The target was General transcription and DNA repair factor IIH subunit TFB5 from Wallemia.

Target sequence: MVKASKGILISCDPAVKQIILNLNDRKRFIIQDLDLQHILVSPDSVQTIKFEVEKELERNTFQILD

Starting antibody Fv, numbered sequentially along each chain: VH: QVQLVQSGAEVKKPGSSVKVSCKASGGNFREYLFSWVRQAPGQGLEWMGWILPIGGITNYAQKFQGRVIITADESSNTAYMELNSLKSEDTAVYYCAKESVVIIINDYGFDLTYDEIWGQGTMVTVSS VL: DIVLTQTPLSLPVSLGDQASISCRSSQSLLDSNGNSYLHWYLQKPGQSPKLLIYKASNRYSGVPDRFSGSGSGTDFTLKISRVEAEDLGVYFCSQDLLFGYETFGAGTKLELK

Computed backbone of the complex, before any changes:
């Protein structure tokens, strides 16, 4: 059994979830990938995730990406 | 506006089991983390375990491992705590508490929500 | 287990007094970002506990500013600048640093002299 631990539950659409999954390749912060719209992440990663997602959303506002 | 309503008081004999319910009204039940905490008369608070329904993820305090089962029923918006092999020292008020540690990310940014609500408590008396 | 030790266990006061309650953790409650996962609750007679302070020093929504929390790592303090009648009850510290495990202090009863 994988150790279950409290984290921060991120609720987002699948496109945003993919951004977060891509960030996890560089920094390991995902505790559990739950479903298409939910990820449980470590609490100390929230500021980094917020910064990088906001940065990607600003880029996507000016460029249409998948 | 989320409220937690627990089942009524129970009187049990040693060796039996009790199952306490905690019904949530409103909100997004499967995204809430539900904790169970008990308080013996005149004593402090003792955490028993928690469940995150959206993954069936549970964790139990070592003291209760093997005696406690925490479950959630999404169709009825109800969390349950079952304590087996009851002893007189299990006489306590049993609380459920919900916390929302969810960050909602949408196309317009981050919606951080935090909320913590406690049920009214359920008195369980174990006596011969 | 992370043990939280509260002092005093009973604190008699007069209305208008300043009150100070201590909580000491057997282990550091700091995360990698410098947050201390120590929280304060008030339980009034006949009621369930209510959150007052989270992460050592942050007042929960609706909590009056006469309540303040301080400390980091292992030593924490809750202060009430001017005690009011609605502040009477039992104060608990709690920690949830290890996300599979929570513990509570034994409580401090704030009561009238």
């Amino acid at each position: 059994m994988v150790k279950a631990s409290k984290g921060i539950l991120i609720s987002c659409d699948p496109a945003v979830k993919q951004i977060i999954l891509n960030l996890n390749d560089r920094k390991r912060f995902i505790i559990q990938d739950l479903d298409l719209q939910h990820i449980l992440v470590s609490p100390d990663s929230v500021q980094t995730i917020k910064f990088e997602v906001e940065k990607e959303l600003e880029r996507n506002t000016f460029q249409i990406l998948d | 506006q989320v409220q937690l309503v627990q089942s009524g008081a129970e009187v049990k004999k040693p060796g039996s089991s009790v199952k306490v319910s905690c019904k949530a009204s409103g909100g997004n039940f499967r995204e809430y983390l539900f904790s169970w905490v008990r308080q013996a008369p005149g004593q402090g608070l003792e955490w028993m375990g928690w469940i995150l329904p959206i993954g069936g993820i549970t964790n139990y305090a070592q003291k209760f491992q093997g005696r406690v089962i925490i479950t959630a029923d999404e169709s009825s918006n109800t969390a349950y705590m079952e304590l087996n092999s009851l002893k007189s020292e299990d006489t306590a008020v049993y609380y459920c508490a919900k916390e929302s540690v969810v960050i909602i990310i949408n196309d317009y940014g981050f919606d951080l929500t935090y909320d913590e609500i406690w049920g009214q408590g359920t008195m369980v008396t174990v006596s011969s | 287990d992370i043990v939280l030790t509260q002092t005093p266990l009973s604190l008699p006061v007069s209305l208008g007094d300043q009150a100070s309650i201590s909580c000491r953790s057997s282990q550091s409650l700091l995360d990698s970002n410098g947050n201390s996962y120590l929280h304060w609750y008030l339980q009034k007679p006949g009621q369930s506990p209510k959150l007052l302070i989270y992460k050592a020093s942050n007042r929960y929504s609706g909590v009056p500013d006469r309540f303040s929390g301080s400390g980091s790592g292992t030593d924490f303090t809750l202060k009430i600048s001017r005690v009011e009648a609605e502040d009477l009850g039992v104060y608990f510290c709690s920690q949830d640093l290890l996300f599979g495990y929570e513990t509570f202090g034994a409580g401090t009863k704030l009561e009238l002299k």

All structures and outcomes described here were computational predictions rather than measurements.

The first candidate put aspartate in place of H:Leu33 and valine in place of H:Ile105 (H: and L: mark the antibody's heavy and light chains, and unprefixed residues are the target's). The leucine, in CDR-H1, had rested against Lys6. The isoleucine, in CDR-H3, had contacted Ile10, Cys12 and Val16 and made a backbone hydrogen bond to Ser11. The predicted grip neither tightened nor loosened, so the starting design remained the parent, the best so far. The aspartate found no steady partner, and the shorter valine lost only Ile10. New contacts elsewhere, including H:Val101 with Val2 and Ile8, may have compensated.

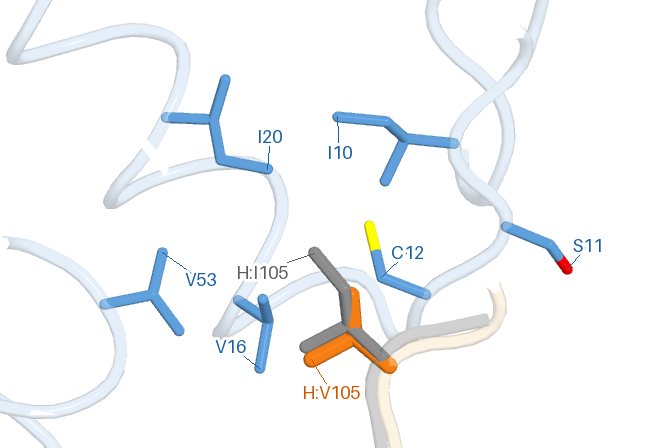
Valine in place of H:Ile105 near Ile10, Cys12 and Val16, with the old side chain gray, the new one orange and target residues blue. These views use one predicted model apiece and draw its polar contacts as dashes; the text follows the consensus of the predictions, so the two can differ.

Next came phenylalanine in place of H:Tyr114, a CDR-H3 residue with no steady hold on the target. In sum, the change was predicted to be neutral, and it was not kept. The phenylalanine lay against Val2 and Lys3 in the target's N-terminal loop, but those contacts brought no evident advantage.

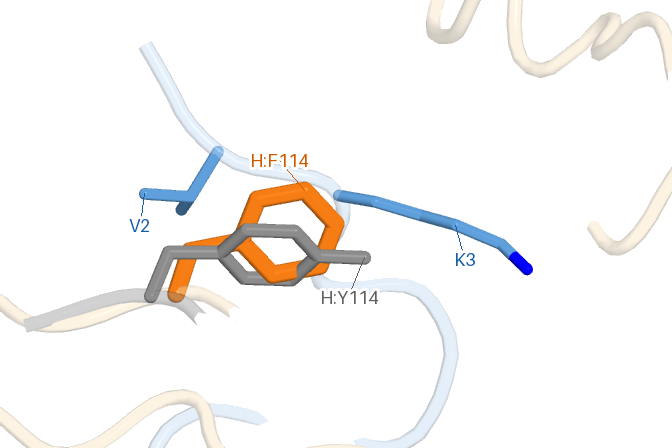
Phenylalanine in place of H:Tyr114, beside Val2 and Lys3.

Another candidate carried alanine in place of H:Val101 and glutamine in place of H:Asn106, both in CDR-H3. The valine had bonded to Leu9 backbone to backbone, while the asparagine had no lasting contact. This pair was computed to match the parent and was set aside. Alanine preserved the hydrogen bond and glutamine stayed unengaged. A main-chain bond needs no particular side chain, which probably explained the tolerance.

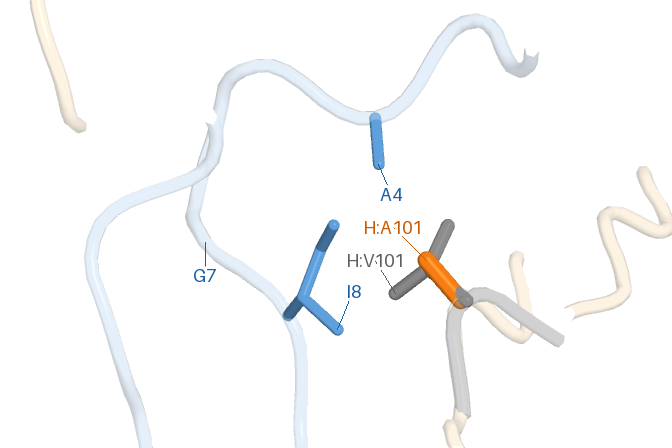
Alanine in place of H:Val101, near Ala4, Gly7 and Ile8.

Leucine in place of H:Ile57 was combined with histidine in place of L:Asp31. The isoleucine, in CDR-H2, had grazed Gln32, Leu34 and Leu40, and the aspartate, in CDR-L1, had grazed Asp44. The modelled effect on binding was neutral, and the parent stood. Leucine settled more closely on Gln32 and Leu34, while histidine remained marginal. Neither closer packing nor removal of an acid near Asp44 seemed to count for much here.

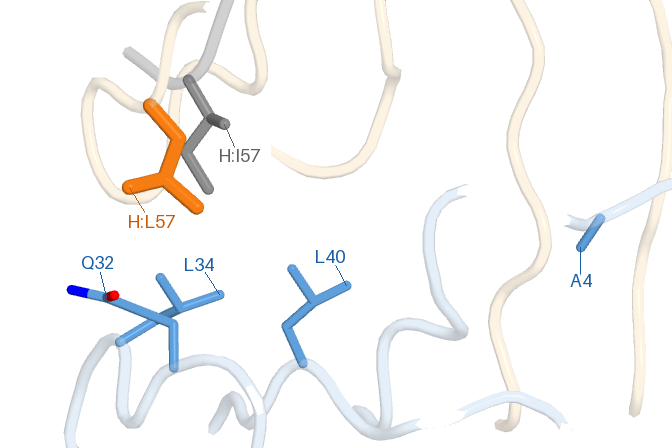
Leucine in place of H:Ile57, near Gln32, Leu34 and Leu40.

Lysine in place of H:Ile54 was tried with threonine in place of H:Val101. The isoleucine, in CDR-H2, had packed against Leu9 and His38, and the valine had bonded to the Leu9 backbone. The predicted grip loosened sharply, and the pair was rejected. The variant could not be placed reliably on the target, so no new contacts could be read. A charge against a partly nonpolar strand surface was a plausible cause, though the threonine could not be excluded.

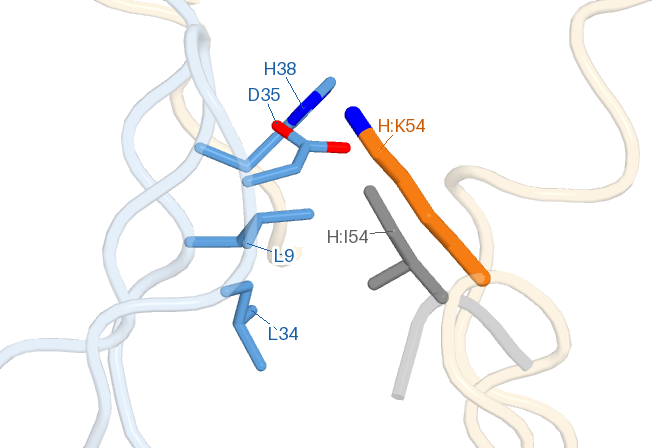
Lysine in place of H:Ile54, overlaid on the parent's pose near Leu9, Leu34, Asp35 and His38.

The next substitution was leucine in place of H:Ile103. This CDR-H3 residue had paired its backbone with Leu9 and Ser11, and its side chain had touched Ile8 and Val46. The computed verdict was an improvement, and the candidate became the parent. Leucine kept the backbone pairing but packed on Ile10 instead, while H:Val101 and H:Leu112 took up Ile8. Moving the branch one carbon outward apparently let the loop fit the strand better, despite lost contacts with Leu9 and Cys12 nearby.

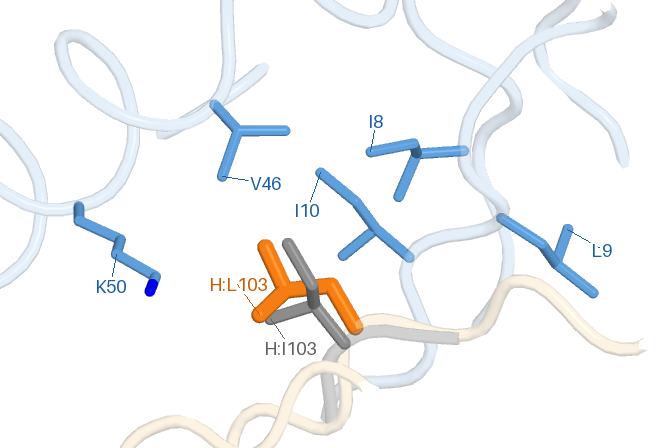
Leucine in place of H:Ile103, among Ile8, Ile10 and Val46.

That parent received isoleucine in place of H:Val102 and phenylalanine in place of H:Tyr114. The valine had only brushed Leu9 and Ser11, while the tyrosine by now lay on Val2 and Lys3 and hydrogen-bonded to the latter. The pair was predicted to outperform the parent, and both were carried forward. Isoleucine still made only glancing contact, and phenylalanine kept the packing without the hydrogen bond. H:Val101 gained Val2 and L:Asn58 gained Met1, suggesting a better seat for the target's N-terminus, but neither substitution could be credited alone.

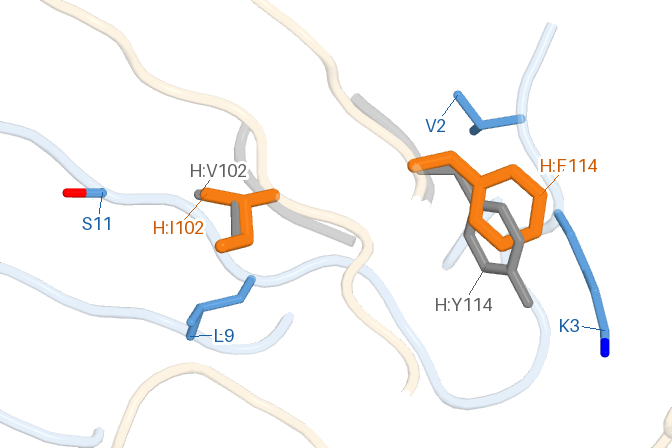
Isoleucine in place of H:Val102 and phenylalanine in place of H:Tyr114, with Val2, Lys3, Leu9 and Ser11.

Methionine was then tried in place of H:Leu112, a CDR-H3 residue resting on Val2 and Ile8. The predicted effect was unfavorable for binding, and leucine stayed. Methionine held Ile8 but traded Val2 for Val46. The branched leucine probably bridged the N-terminal loop and the strand better than a slender, flexible chain could.

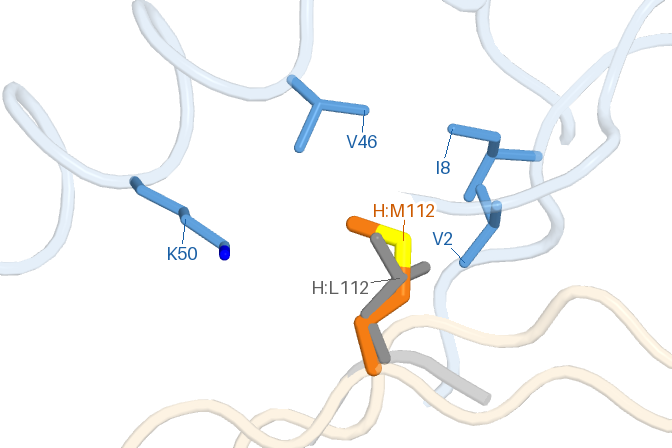
Methionine in place of H:Leu112, near Val2, Ile8 and Val46.

Aspartate in place of H:Leu33 returned, now with tyrosine in place of H:Ile105. The leucine had covered Lys6, and the isoleucine had packed on Ile10 and Val16. The modelled grip loosened, and neither was kept. Aspartate again lacked a steady contact, and H:Trp50 also lost Lys6. Tyrosine retained Val16 and the Ser11 backbone bond but left Ile10 for Cys12 and Leu57. The ring may have been too large for the site, although the uncovered lysine could also have mattered.

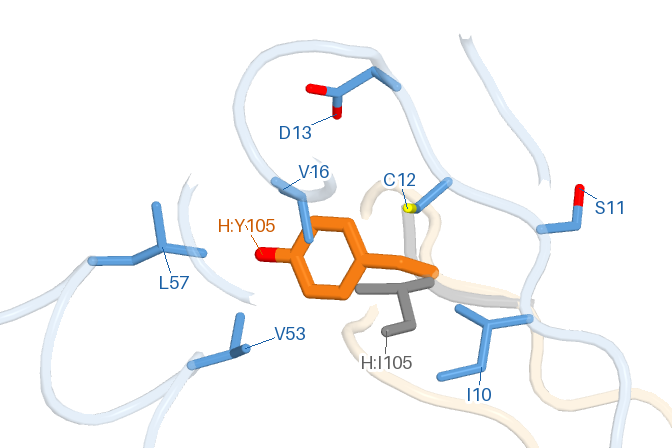
Tyrosine in place of H:Ile105, near Ile10, Cys12, Val16 and Leu57.

A further candidate had valine in place of H:Ile105 and tyrosine in place of H:Phe114, altering residues that sat on Ile10 and Val16 and on Val2 and Lys3, respectively. Overall it was a predicted setback and was dropped. Valine fell short of Ile10. Tyrosine packed much as phenylalanine had, but the contacts of H:Val101 with Val2 and L:Asn58 with Met1 disappeared. Both residues had appeared in neutral candidates earlier, so their cost perhaps depended on the surrounding sequence.

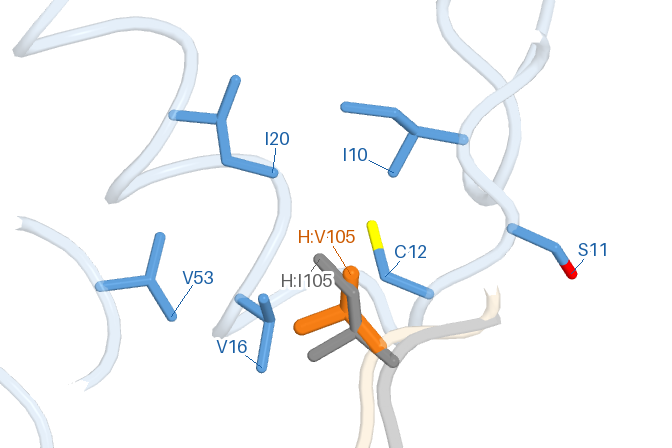
Valine in place of H:Ile105, near Ile10, Ser11 and Val16.

Serine in place of H:Phe110 was paired with aspartate in place of L:Asn58. The CDR-H3 ring had lain across Lys50, Val53 and Glu54 on a target helix, and the CDR-L2 asparagine had touched Met1. The pair was computed to underperform the parent, which was retained. Aspartate still met Met1, but serine reached only Lys50. Lost coverage of the helix was the likelier explanation, since serine offers little nonpolar surface.

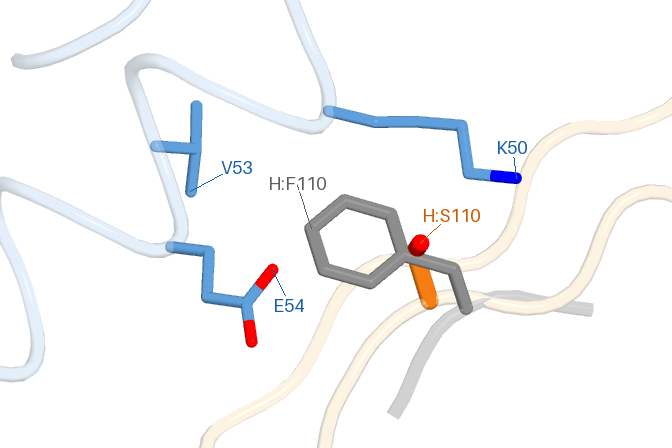
Serine in place of H:Phe110, facing Lys50, Val53 and Glu54.

Valine in place of H:Ile102 came with phenylalanine in place of H:Leu103. The isoleucine had skimmed Leu9 and Ser11, and the leucine had paired with their backbone while packing on Ile10. The computed effect on binding was unfavorable, and the parent was unchanged. Valine stayed peripheral, while phenylalanine added Val46 and Lys50 to the leucine's contacts. H:Ile105 lost Ile10, however, so the ring may have crowded its neighbor, though the valine's share was unresolved.

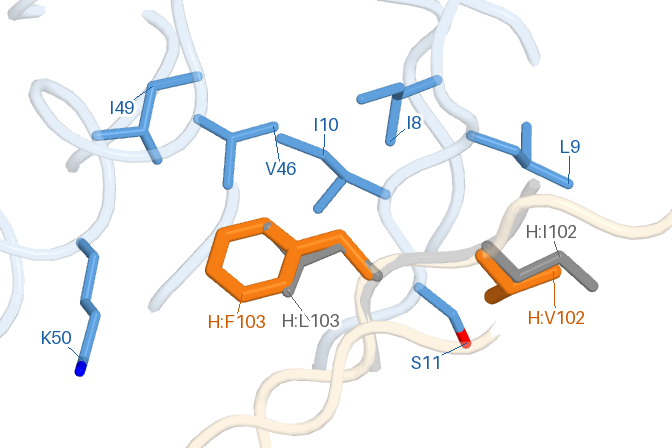
Valine in place of H:Ile102 and phenylalanine in place of H:Leu103, with Leu9, Ile10, Ser11, Val46 and Lys50.

Threonine in place of H:Ile104 was tested with glutamine in place of L:Leu98. The CDR-H3 isoleucine had scarcely reached Ser11, and the CDR-L3 leucine had no steady partner. The predicted grip tightened, and this candidate became the parent. Neither new residue engaged the target any further, so the contacts did not explain the gain. Both exchanged a largely unused hydrophobic group for a polar one, which may have suited positions open to solvent.

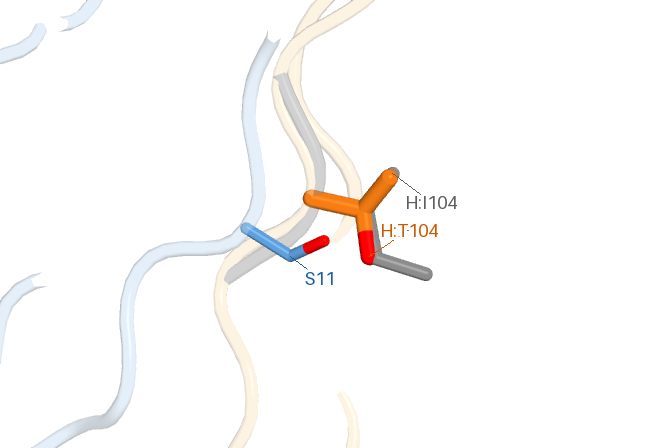
Threonine in place of H:Ile104, beside Ser11.

Isoleucine was next restored in place of H:Leu103, which had packed on Ile10. The result was a modelled setback, and leucine was retained. Isoleucine kept the backbone bonds but returned to Ile8 and Val46, and H:Leu112 lost Ile8. This mirrored the earlier exchange and supported the inference that leucine shared the strand better with its neighbors.

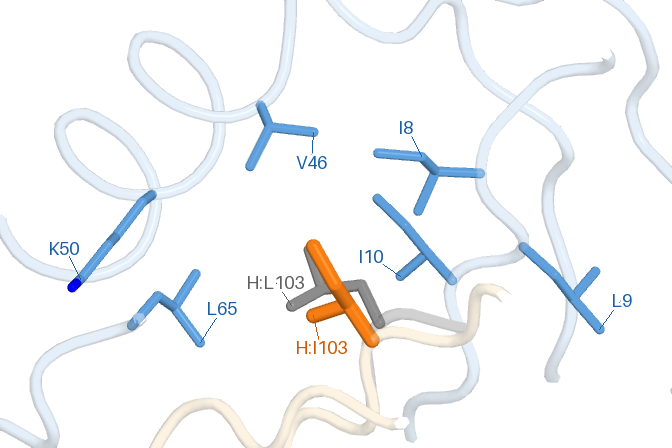
Isoleucine in place of H:Leu103, among Ile8, Ile10 and Val46.

Another candidate placed asparagine in place of H:Leu33, which had lain on Lys6, and proline in place of H:Phe110, which had spanned Lys50, Val53 and Glu54. It was predicted to fall behind the parent and was discarded. Asparagine hardly reached Lys6. Proline kept Lys50 and Glu54 but ceded Val53 to H:Ile105. Both sites gave up nonpolar surface, and proline also constrains a backbone, so either substitution could have been responsible.

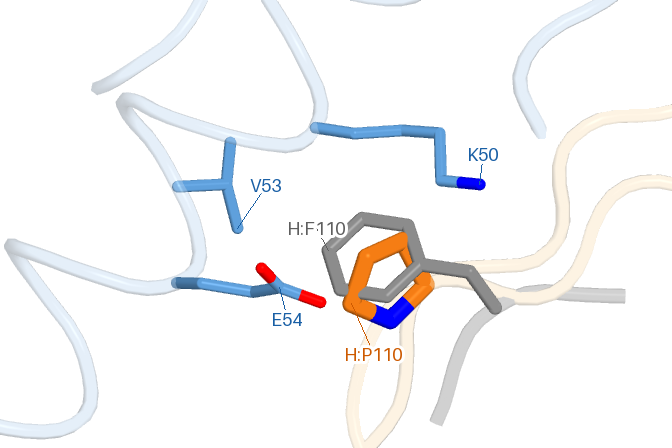
Proline in place of H:Phe110, facing Lys50, Val53 and Glu54.

Isoleucine in place of H:Leu52 accompanied tryptophan in place of L:His39. The CDR-H2 leucine had touched Leu40, and the CDR-L1 histidine had touched Lys3. The predicted effect was strongly unfavorable for binding, and neither was adopted. Both new residues kept those partners, but L:Tyr54 lost Lys3, L:Asn58 lost Met1 and H:Leu112 lost Ile8. This pattern suggested that the bulky indole had disturbed the target's N-terminus, although it was never tested alone.

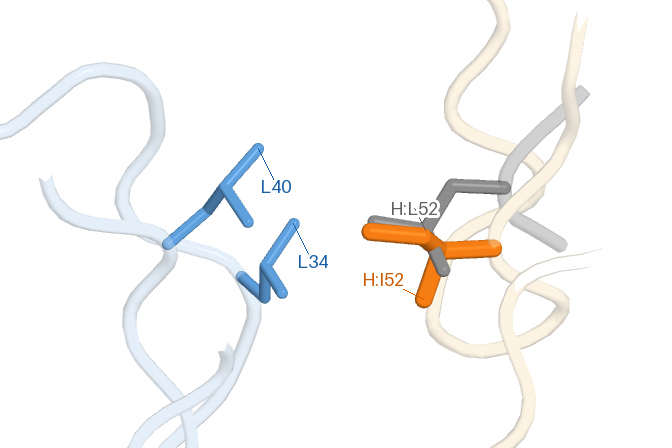
Isoleucine in place of H:Leu52, near Leu34 and Leu40.

Tryptophan was tried in place of H:Val101, by then nestled among Val2, Ala4 and Ile8. The computed grip loosened, and valine stayed. Tryptophan retained Ile8 and the Leu9 backbone bond but lost Val2 and Ala4, while L:Tyr37 lost Ser5 and L:Tyr54 lost Lys3. A position that had earlier accepted alanine seemed to lack room for so large a ring.

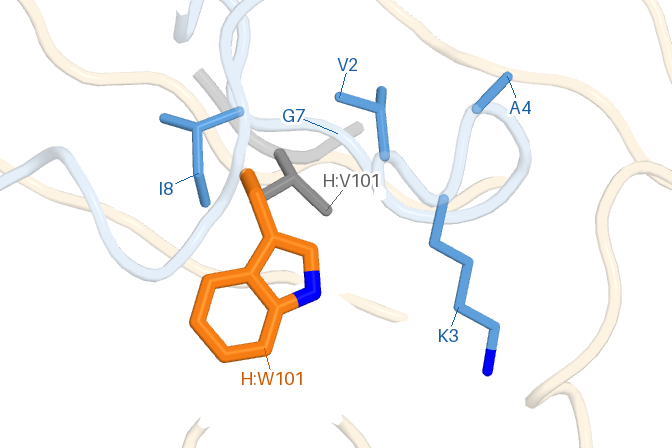
Tryptophan in place of H:Val101, near Val2, Ala4 and Ile8.

Leucine in place of H:Ile105 was combined with aspartate in place of L:Asn33. The isoleucine had packed on Ile10 and Val16, and the CDR-L1 asparagine had just reached Asp44. The prediction amounted to a large setback, and the parent stood. Leucine reproduced the isoleucine's contacts, whereas aspartate pressed against Asp44, and the salt bridge from H:Glu99 to Lys6 was lost. Repulsion between the two aspartates was a plausible cause, though the leucine might have contributed.

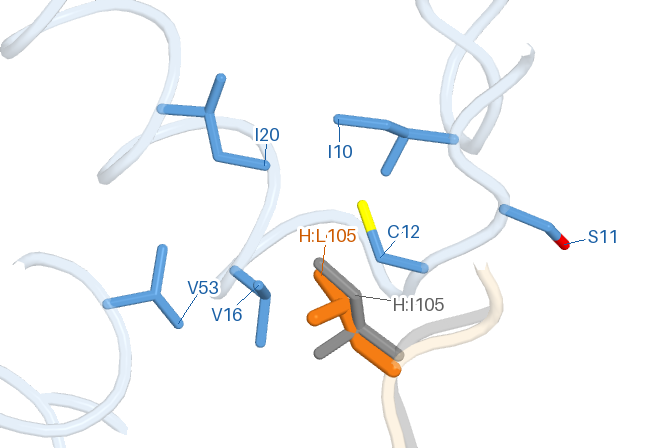
Leucine in place of H:Ile105, near Ile10, Ser11 and Val16.

The best design overall carried H:Ile102, H:Leu103, H:Thr104, H:Phe114 and L:Gln98. It was predicted to bind far better than the starting antibody, with moderate confidence in the modelled interface.

Final sequence: VH: QVQLVQSGAEVKKPGSSVKVSCKASGGNFREYLFSWVRQAPGQGLEWMGWILPIGGITNYAQKFQGRVIITADESSNTAYMELNSLKSEDTAVYYCAKESVILTINDYGFDLTFDEIWGQGTMVTVSS VL: DIVLTQTPLSLPVSLGDQASISCRSSQSLLDSNGNSYLHWYLQKPGQSPKLLIYKASNRYSGVPDRFSGSGSGTDFTLKISRVEAEDLGVYFCSQDLQFGYETFGAGTKLELK

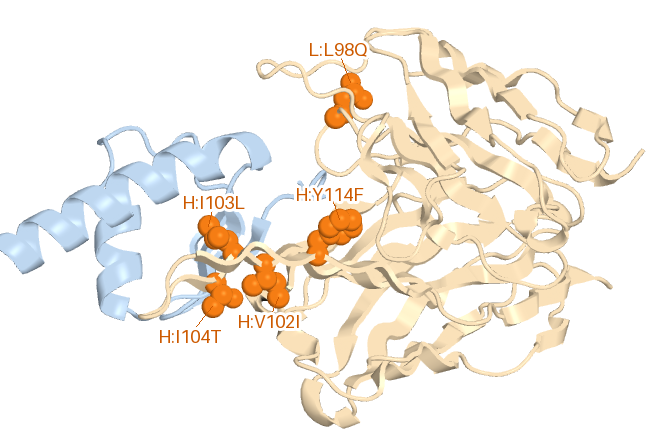
The whole final complex, with the target pale blue, the antibody pale orange and side chains that differ from the start as orange spheres.

The predictions favored a CDR-H3 that paired its backbone with Leu9 and Ser11 and covered the adjacent surface with medium-sized aliphatic side chains. The clearest preferences were leucine at H:103 against Ile10, leucine at H:112 across Val2 and Ile8, and a small residue at H:101. Paired substitutions lent weaker support to isoleucine at H:102 and H:105, phenylalanine at H:110 on the helix and at H:114 by the N-terminus, and polar residues at H:104 and L:98.

Around this core, the favored design held Lys6 with H:Glu99 and L:Glu102 while H:Leu33 and H:Trp50 packed against it. H:Glu116 formed a salt bridge with Lys3 and H:Arg30 with Asp35, and H:Ile54 lay on Leu34 and His38. The predictions argued against tryptophan at H:101 and, less cleanly, against large rings at H:103, H:105 or L:39, a small residue at H:110, lysine at H:54 and aspartate at L:33 facing Asp44.